The target is a predicted Fe-Mo cluster-binding protein of the NifX family from Bacillota, possibly a single domain of it.

Target sequence: MKVAIAVDEGSVAQHFGKCQEYAIFDVLEGRIANLKYVANPGHKPGFLPPYLKGLNVDCIIAGGMGQKALTLFAENNITPILGVSGQVNQVIDDFVQGKIESGVSLCTHPDGQHDGCDGHC

Starting minibinder: SLYELKESAKYLSKDKIKFFIRMLENQLKNIDSGKKSSAIYPLANLMFVLGAQRGKPIPYDPNKYKGMSKEELRKKMEELIKILKEVLKEKQ

Backbone model:
């Protein structure tokens, strides 16, 4: 299974398409292999889901994405894993063990003061 | 319905089914051990993924599950784990 993580400055990006790069790796029976970083190819609407499919990505990890992006990922048979935050290396370890934790939702933020937090995930 | 969810899960690859089983089982461990973990995101993700398989969409909406108790979430995850394990066994 090939996994992409949307990355900003070593952390999981809040939005799958507004990131600096993707960490792309294989998961084989609880182990990772072939970890590489691929620059985000750009901001064209609807471009990223087919682009990641062309890289044989099976899953995309990010803080969130809009409903249009979710639909396009579903059409490309790419499984979204949302509500993820934290340092990429820790998230890779957590993903491999199935220990994905909520850290991105404004509803679960320990001290968040966010008007309009319902509008962006 | 559980039947519809099982039929949808048949379209997932073995690797994705194994990942979701492991993910849900780890959430059950966290609930059982008293560790703070929000199972609503894994649950909402899986329900969206299953809904997308057969053209009966289930929107990604973690807020739908915010009102569920830990025991309700546990039962929901146990049902889904059972379904996913049944599908995985049938693919082997």
């Amino acid at each position: 299974m090939k996994v992409a993580i949307a990355v900003d400055e070593g952390s999981v990006a809040q939005h799958f398409g507004k990131c600096q790069e993707y960490a792309i790796f294989d998961v084989l029976e609880g182990r990772i292999a072939n970890l590489k970083y691929v620059a985000n190819p750009g901001h064209k609407p609807g471009f990223l889901p087919p682009y990641l499919k062309g890289l044989n990505v099976d899953c995309i990890i990010a803080g969130g994405m809009g409903q249009k992006a979710l639909t396009l990922f579903a059409e490309n048979n790419i499984t979204p894993i949302l509500g993820v935050s934290g340092q990429v290396n820790q998230v890779i370890d957590d993903f491999v063990q199935g220990k994905i934790e909520s850290g991105v939702s404004l509803c679960t933020h320990p001290d968040g003061q966010h008007d309009g937090c319902d509008g962006h995930c | 319905s559980l039947y519809e969810l099982k039929e949808s899960a048949k379209y997932l690859s073995k690797d994705k089914i194994k990942f979701f089983i492991r993910m849900l089982e780890n959430q059950l461990k966290n609930i059982d051990s008293g560790k703070k973990s929000s199972a609503i995101y894994p649950l909402a993700n899986l329900m969206f993924v299953l809904g997308a398989q057969r053209g009966k969409p289930i929107p990604y909406d973690p807020n739908k599950y915010k009102g569920m108790s830990k025991e309700e979430l546990r039962k929901k995850m146990e049902e889904l784990i059972k379904i996913l394990k049944e599908v995985l066994k049938e693919k082997q």

All structures and binding outcomes here are computed predictions, and none is measured experimentally.

## Mutant 1

The starting design, the first running best, receives p.Val49Ala, p.Arg54Ile and p.Pro57Ile. Its Val49 rests on target Thr79, while Arg54 and Pro57 make no lasting contact. Set against the running best, the mutant shows far inferior predicted binding. No reliable binding arrangement emerges, so the loss cannot be traced to one mutation.

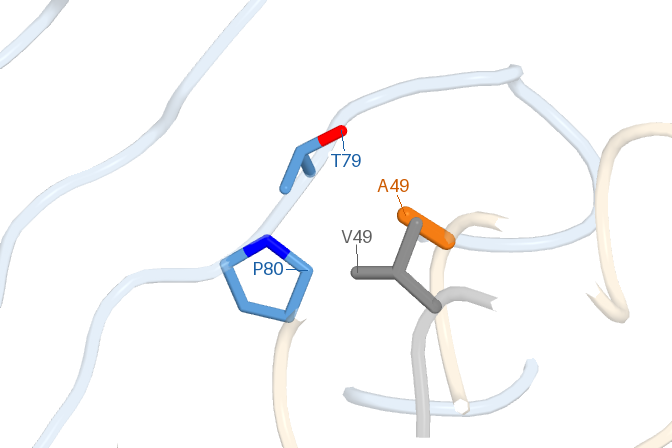
Binder p.Val49Ala beside target Thr79 and Pro80, with the old side chain gray, the new one orange and target residues blue. These views use one predicted model apiece and draw its polar contacts as dashes; the text counts only contacts that most of the models share.

## Mutant 2

The mutations are p.Asp15Trp, p.Arg22Leu and p.Tyr41His. Binder Asp15 touches target Met1, Arg22 lies against target Gln97 and Gly98, and Tyr41 meets target Ser102 and Thr108. Incorporating them is predicted to reduce affinity.

The binder shifts. Its Trp15 reaches target Met1, Val27 and Phe95, but Leu22 only grazes target Lys99, His41 disengages, and Lys16 stops packing against target Asp58. The added hydrophobic contact apparently fails to offset these losses.

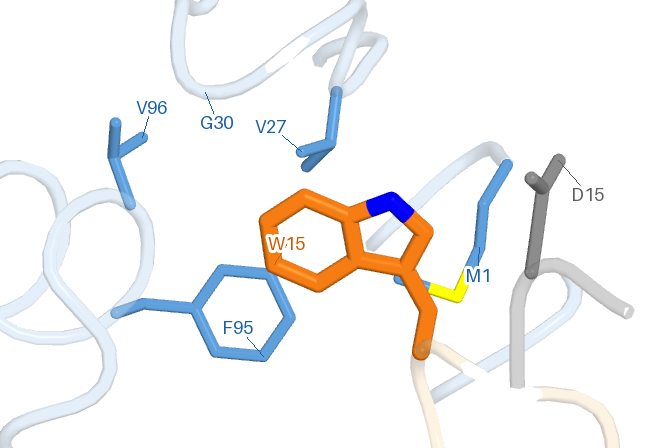
Binder p.Asp15Trp near target Met1, Val27 and Phe95.

## Mutant 3

This mutant combines p.Lys16Gln, p.Phe48Ile and p.Val49Ile. Binder Lys16 hydrogen-bonds to target Thr79 and the backbone of Asp58. Binder Phe48 covers target Leu70, Ala74 and Pro80, and Val49 meets target Thr79. After these mutations, the binder is expected to bind much more loosely. Its placement is uncertain, but losing a positive charge beside target Asp58 may contribute.

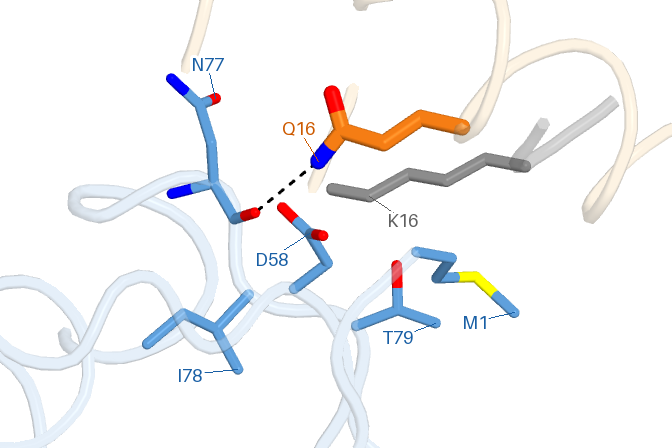
Binder p.Lys16Gln near target Asp58, Asn77 and Thr79.

## Mutant 4

Here the binder takes p.Phe20Leu, p.Val49Leu and p.Asn63Leu. Its Phe20 sits on target Thr79 and Ile81, Val49 shares that threonine, and Asn63 has no regular partner. Compared with the running best, modelled binding is far inferior, with no dependable complex. Reshaping both side chains around target Thr79 may spoil the fit, even though they remain hydrophobic.

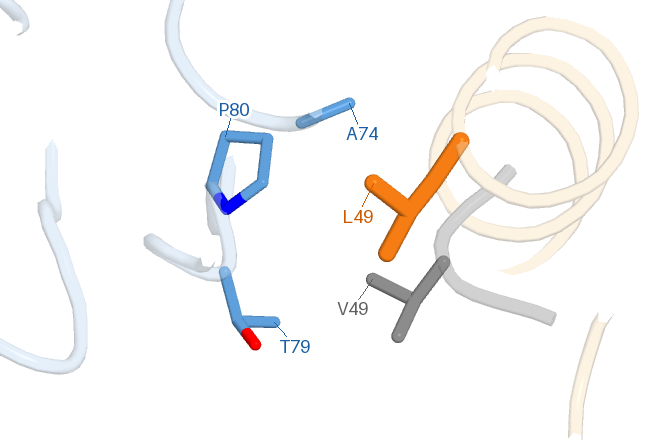
Binder p.Val49Leu near target Ala74, Thr79 and Pro80.

## Mutant 5

The mutations are p.Phe19Leu, p.Phe48Tyr and p.Val49Ile. Binder Phe19 contacts target Ile81 and Phe95, Phe48 contacts target Leu70, Ala74 and Pro80, and Val49 contacts target Thr79. Introducing them lowers predicted affinity.

Binder Leu19 keeps its partners, Tyr48 hydrogen-bonds to the backbone of target Leu70 and Thr71, and Ile49 extends to target Pro80. However, binder Phe20 leaves target Ile81 as binder Met23 meets it. This repacking may cost more than the hydrogen bonds return.

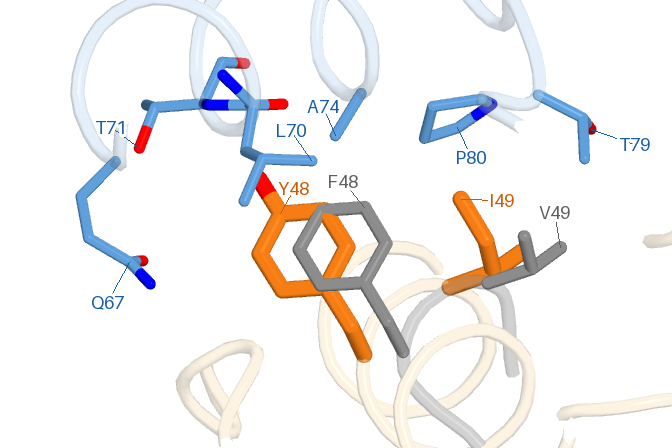
Binder p.Phe48Tyr and p.Val49Ile near target Leu70, Thr71, Thr79 and Pro80.

## Mutant 6

This mutant carries p.Asp15Ile, p.Met23Asn and p.Phe48Glu. Binder Asp15 meets target Met1, Met23 skims target Gly98, and Phe48 covers target Leu70, Ala74 and Pro80. With these changes, the binder is predicted to bind much more loosely and finds no trustworthy position. Burying the charge of binder Glu48 against a nonpolar patch is one plausible penalty.

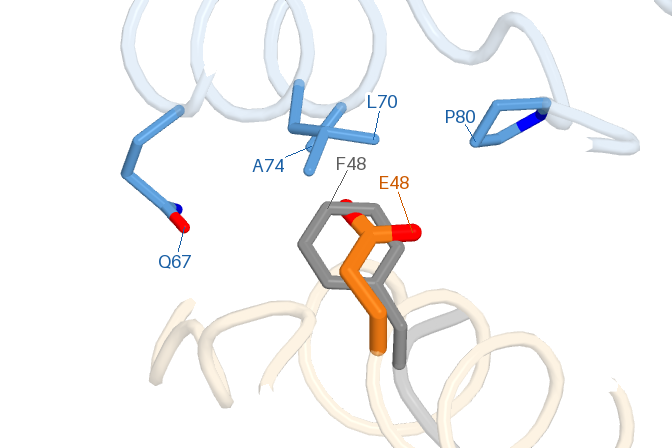
Binder p.Phe48Glu near target Leu70, Ala74 and Pro80.

## Mutant 7

The binder receives p.Phe19Tyr, p.Met23Gly and p.Pro42Lys. Its Phe19 rests on target Ile81 and Phe95, Met23 brushes target Gly98, and Pro42 makes no persistent contact. Against the running best, computed binding is far inferior, and the arrangement is unresolved. Glycine favors helices poorly, so binder Gly23 may loosen the second helix, which supplies much of the interface.

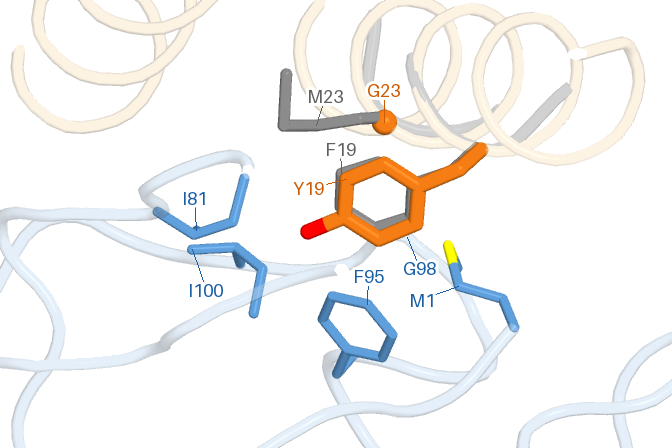
Binder p.Phe19Tyr and p.Met23Gly, overlaid on the earlier design's pose, near target Ile81, Phe95 and Gly98.

## Mutant 8

The mutations are p.Asp15Leu, p.Tyr41Leu and p.Tyr60Trp. Binder Asp15 touches target Met1, Tyr41 touches target Ser102 and Thr108, and the loop residue Tyr60 touches target Leu70 and Leu82. Incorporating them is expected to reduce affinity.

Binder Leu15 and Trp60 keep the old partners, while Leu41 moves to target Gly83. Binder Phe20 again loses target Ile81, suggesting that the substitutions disturb packing at a distance.

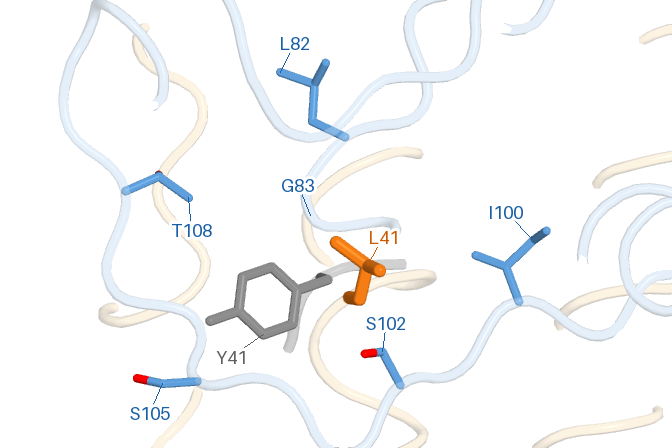
Binder p.Tyr41Leu near target Gly83, Ser102 and Thr108.

## Mutant 9

This mutant combines p.Phe20Gln, p.Val49His and p.Tyr60His. Binder Phe20 lies on target Thr79 and Ile81, Val49 on target Thr79, and Tyr60 on target Leu70 and Leu82. After the substitutions, predicted binding is much looser, with no credible docking. More polar side chains probably suit this largely nonpolar surface poorly.

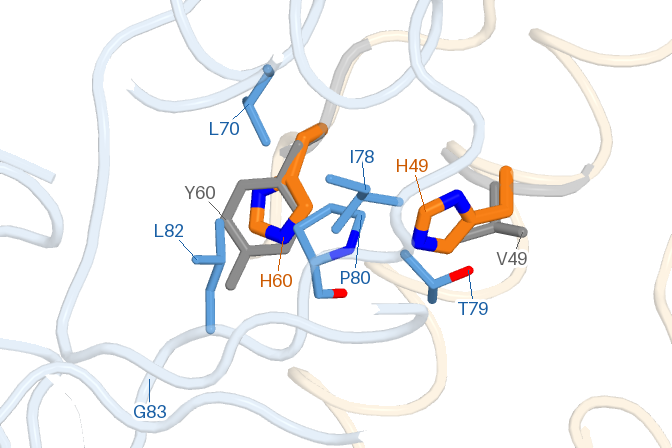
Binder p.Tyr60His and p.Val49His, overlaid on the earlier design's pose, near target Leu70, Thr79 and Leu82.

## Mutant 10

The sole mutation is p.Ser8Gly, in the binder's first helix, where the serine does not engage the target. Predicted binding is indistinguishable from that of the running best. The glycine also stays clear of the target, which probably explains the tolerance. The starting design remains the running best.

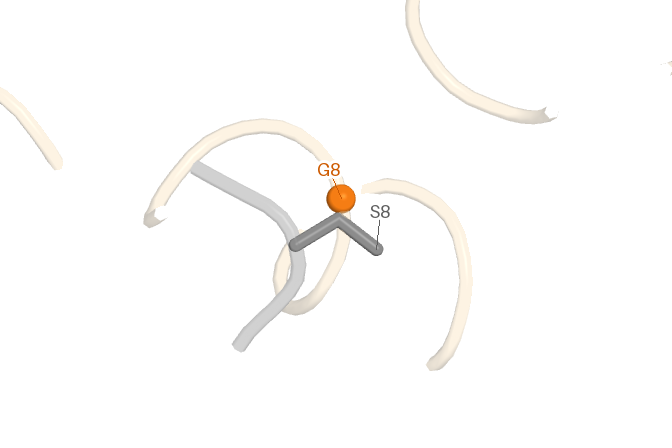
Binder p.Ser8Gly, with no target residue close enough to draw.

## Mutant 11

Here the mutations are p.Phe19Tyr, p.Arg22Lys and p.Asn63Ser. Binder Phe19 contacts target Ile81 and Phe95, Arg22 contacts target Gln97 and Gly98, and Asn63 has no steady partner. Incorporating them is predicted to reduce affinity sharply, and no convincing complex forms. Lysine keeps arginine's charge but lacks its flat guanidinium group, which may matter here, although the cause is not isolated.

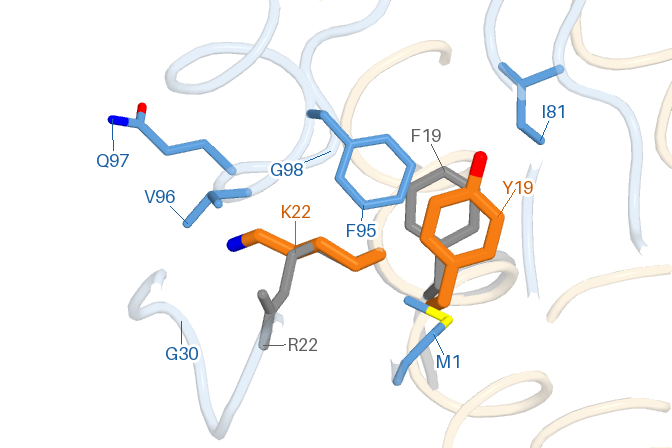
Binder p.Phe19Tyr and p.Arg22Lys, overlaid on the earlier design's pose, near target Phe95, Gln97 and Gly98.

## Mutant 12

The binder takes p.Val49Ala, p.Pro57Ile and p.Ile58Glu. Its Val49 rests on target Thr79, while the loop residues Pro57 and Ile58 make no lasting contact. After these mutations, it is expected to bind tighter, and it becomes the running best.

Binder Ile57 now packs against target Thr71 and Ala74, the latter vacated by binder Phe48. Binder Ala49 only grazes target Thr79, and Glu58 skims target Gln67. The new nonpolar contact may help, but mutant 1 also contains Ala49 and Ile57. The difference between them therefore points to keeping binder Arg54, gaining Glu58, or both.

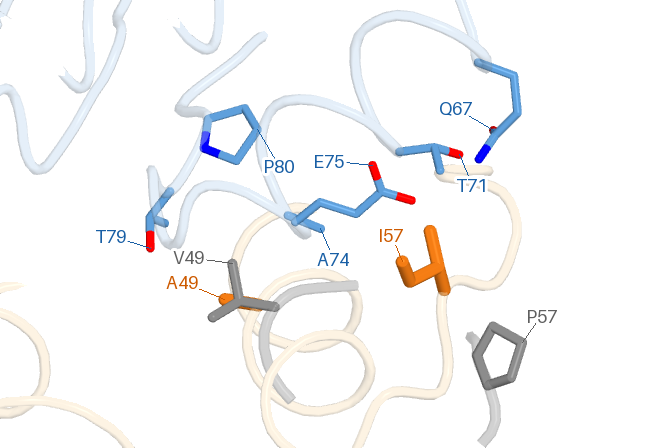
Binder p.Pro57Ile and p.Val49Ala near target Thr71, Ala74 and Thr79.

## Mutant 13

The mutations are p.Phe19Tyr, p.Ser37Asn and p.Phe48Gln. Binder Phe19 now touches target Ile81, Phe95 and Ile100, Ser37 brushes target Ser102, and Phe48 covers target Leu70 and Pro80. Set against the running best, the mutant is indistinguishable in modelled binding and is not kept.

Binder Tyr19 retains only target Phe95, Asn37 disengages, and the uncharged Gln48 keeps the old partners. Binder Ile57 trades target Ala74 for Leu70 and bonds through its backbone to target Gln67, while binder Asn45 hydrogen-bonds to target Ser102. Gains and losses may cancel.

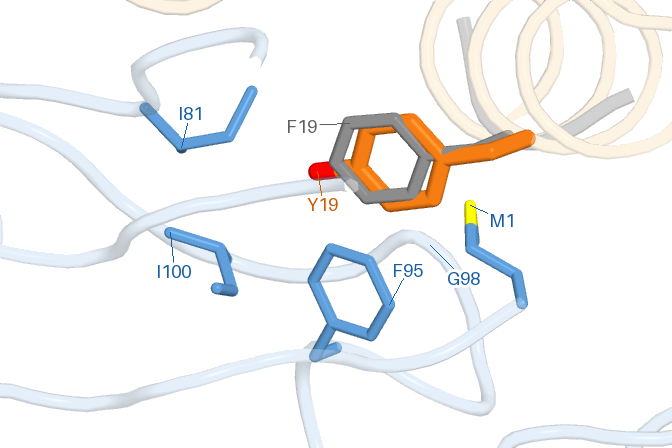
Binder p.Phe19Tyr near target Ile81, Phe95 and Ile100.

## Mutant 14

This mutant carries p.Asp15Asn, p.Ser38Asn and p.Gln53Ile. Binder Asp15 packs against target Met1, while Ser38 and Gln53 lightly touch target Ser102 and Asn77, respectively. Introducing them greatly reduces predicted affinity.

Binder Asn38 stays marginal, Asn15 withdraws to a glancing contact, Ile53 loses its partner, and Phe20 leaves target Ile81. These losses may add up, though they hardly explain so large a drop.

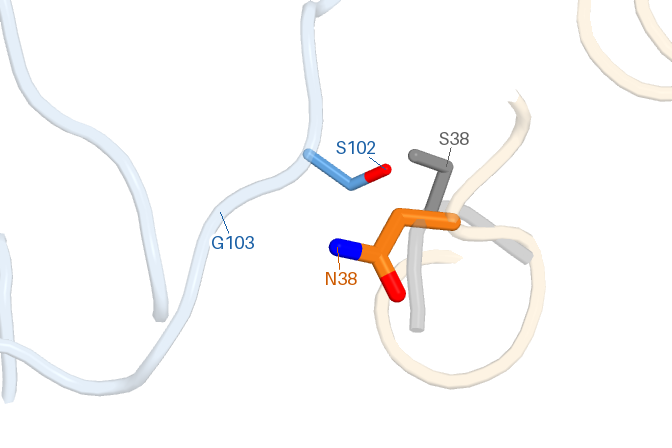
Binder p.Ser38Asn near target Ser102 and Gly103.

## Mutant 15

The binder receives p.Asn26Leu, p.Ser37His and p.Asn45Trp. Its Asn26 hydrogen-bonds to the backbone of target Gln97 and Gly98, and Ser37 skims target Ser102. Its Asn45 rests on target Ile81 and bonds to the backbone of Leu82. With these changes, it is predicted to bind much more loosely, without a reliable placement. Leucine cannot replace an amide's hydrogen bonds, and tryptophan is probably too bulky so near the target's strand.

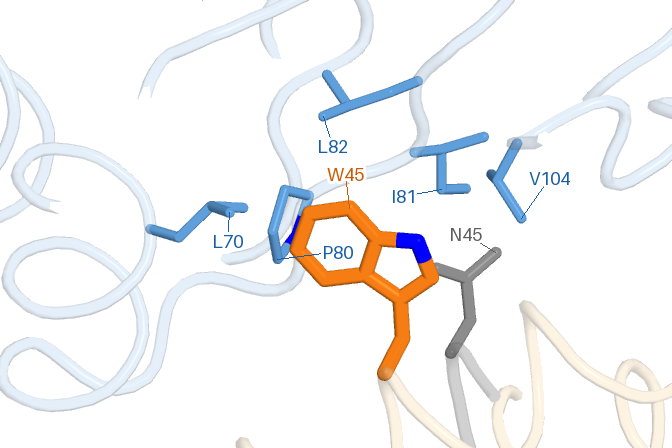
Binder p.Asn45Trp near target Pro80, Ile81 and Leu82.

## Mutant 16

The mutations are p.Arg22Gln, p.Asn45Ile and p.Gln53Leu. Binder Arg22 bonds to the backbone of target Val96 and lies along Gln97 and Gly98. Binder Asn45 engages target Ile81 and Leu82, and Gln53 brushes target Asn77. Compared with the running best, computed binding is inferior.

Binder Gln22 keeps only target Gly98, while Ile45 and Leu53 graze target Pro80 and Asn77. The binder shifts, gaining contacts with target Met1, Ala74 and Glu75, but its Lys16, Phe20 and Phe48 stop packing on target Thr79, Ile81 and Pro80, respectively. The lost hydrogen bonds may have held it in register.

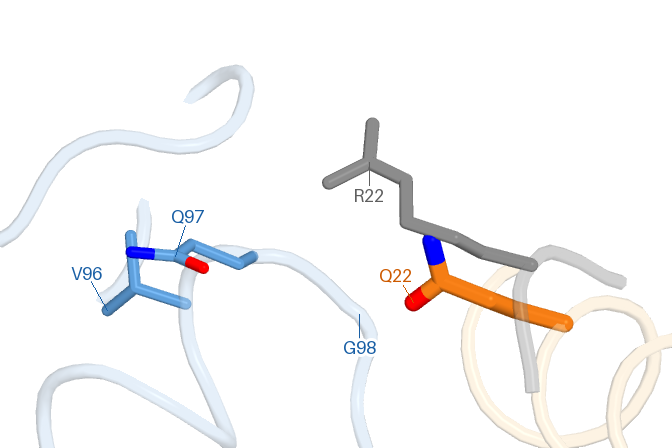
Binder p.Arg22Gln near target Val96, Gln97 and Gly98.

## Mutant 17

The only mutation is p.Tyr60Leu, at a binder loop position that now touches just target Leu82. Incorporating it is predicted to boost affinity, and it joins the running best.

Binder Leu60 contacts both target Leu70 and Leu82. Binder Tyr41 also reaches target Leu82, and the backbone of binder Ile57 bonds to target Gln67. The gain belongs to this mutation alone. A compact aliphatic side chain probably fits these leucines better than a ring, consistent with the Trp60 and His60 mutants.

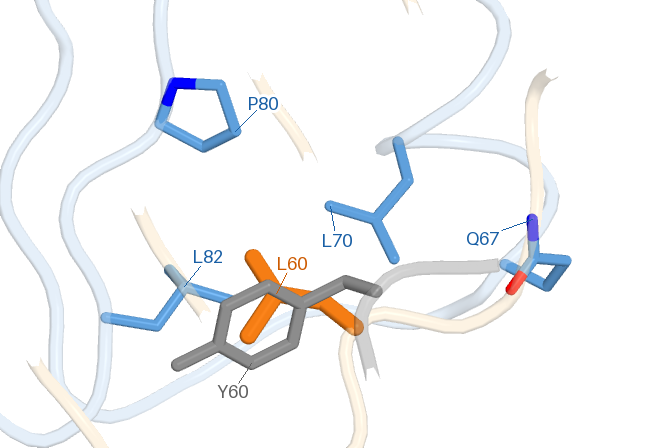
Binder p.Tyr60Leu near target Leu70 and Leu82.

## Mutant 18

This mutant combines p.Ser8Gly, p.Lys14Leu and p.Ser33Lys, all at helical binder positions without steady target contact. After these mutations, the binder is expected to bind tighter, and all three pass into the running best.

The new residues also stay off the target. Binder Gln53 gains a hydrogen bond to target Asn77, while binder Ile57 loses its bond to target Gln67. The contacts offer no clear explanation. Since p.Ser8Gly alone is neutral in the starting design, the other mutations may act indirectly through the binder's fold.

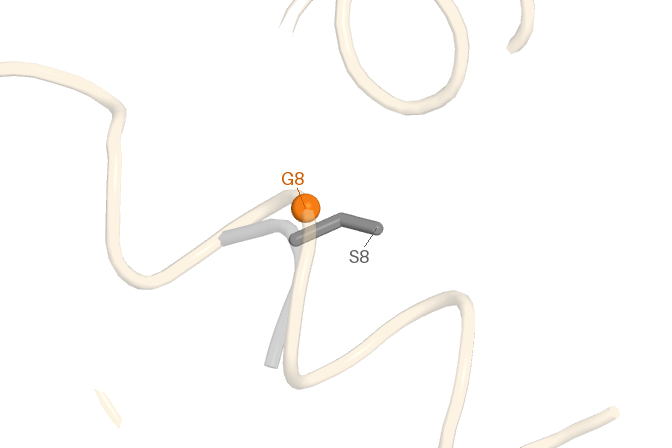
Binder p.Ser8Gly, with no target residue within drawing range.

## Mutant 19

The mutations are p.Asp15Gln, p.Ala49Ile and p.Gln53Tyr. Binder Asp15 packs against target Met1 and bonds to its backbone, Ala49 grazes target Thr79, and Gln53 bonds to target Asn77. Set against the running best, the mutant shows far inferior predicted binding.

Binder Gln15 preserves the old contacts, Ile49 presses on target Thr79, and Tyr53 hydrogen-bonds to target Asn77 and Thr79. Binder Asn45 gains a bond to the backbone of target Pro80 but leaves Ile81, and binder Leu60 leaves target Leu82. Extra bulk near target Thr79 may pry this hydrophobic packing apart.

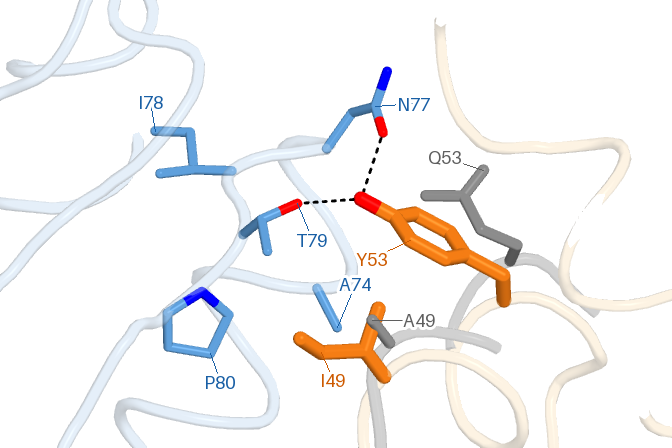
Binder p.Gln53Tyr and p.Ala49Ile near target Asn77 and Thr79.

## Overall best and design guidance

The overall best is mutant 18, which carries p.Ser8Gly, p.Lys14Leu, p.Ser33Lys, p.Val49Ala, p.Pro57Ile, p.Ile58Glu and p.Tyr60Leu. It is predicted to bind far better than the starting design, with a confidently modelled interface.

Final sequence: SLYELKEGAKYLSLDKIKFFIRMLENQLKNIDKGKKSSAIYPLANLMFALGAQRGKIEPLDPNKYKGMSKEELRKKMEELIKILKEVLKEKQ

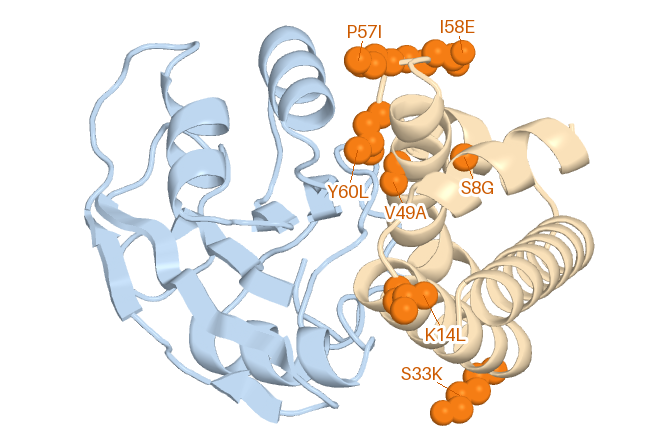
The final complex, with the target pale blue, the binder pale orange and side chains that differ from the start as orange spheres.

The predictions favor nonpolar coverage of the target's Thr79 to Leu82 strand and neighboring helices. Binder Phe20 covers target Thr79 and Ile81, Phe19 meets target Phe95, and Tyr41 meets target Leu82 and Gly83. Binder Phe48 covers target Leu70 and Pro80, and Ile57 meets target Thr71 and Ala74. The best-supported choice is leucine at binder position 60, against target Leu70 and Leu82. Tyrosine at binder position 19 and glutamine at 48 are tolerated in one combination.

They also favor polar side chains that reach the target's backbone: binder Asp15 to target Met1, Lys16 to target Asp58 and Asn77, Arg22 to target Val96, Asn26 to target Gln97 and Gly98, and Asn45 to target Leu82. Binder Asn30 and Gln53 add hydrogen bonds to target Glu101 and Asn77.

The predictions disfavor replacing those backbone-binding residues, placing anything larger than valine at binder position 49, putting a negative charge at 48, or pulling binder Phe20 off target Ile81. These cautions come from combined mutations, so they describe patterns without isolating causes. Added contacts do not reliably improve predicted binding when existing packing is displaced.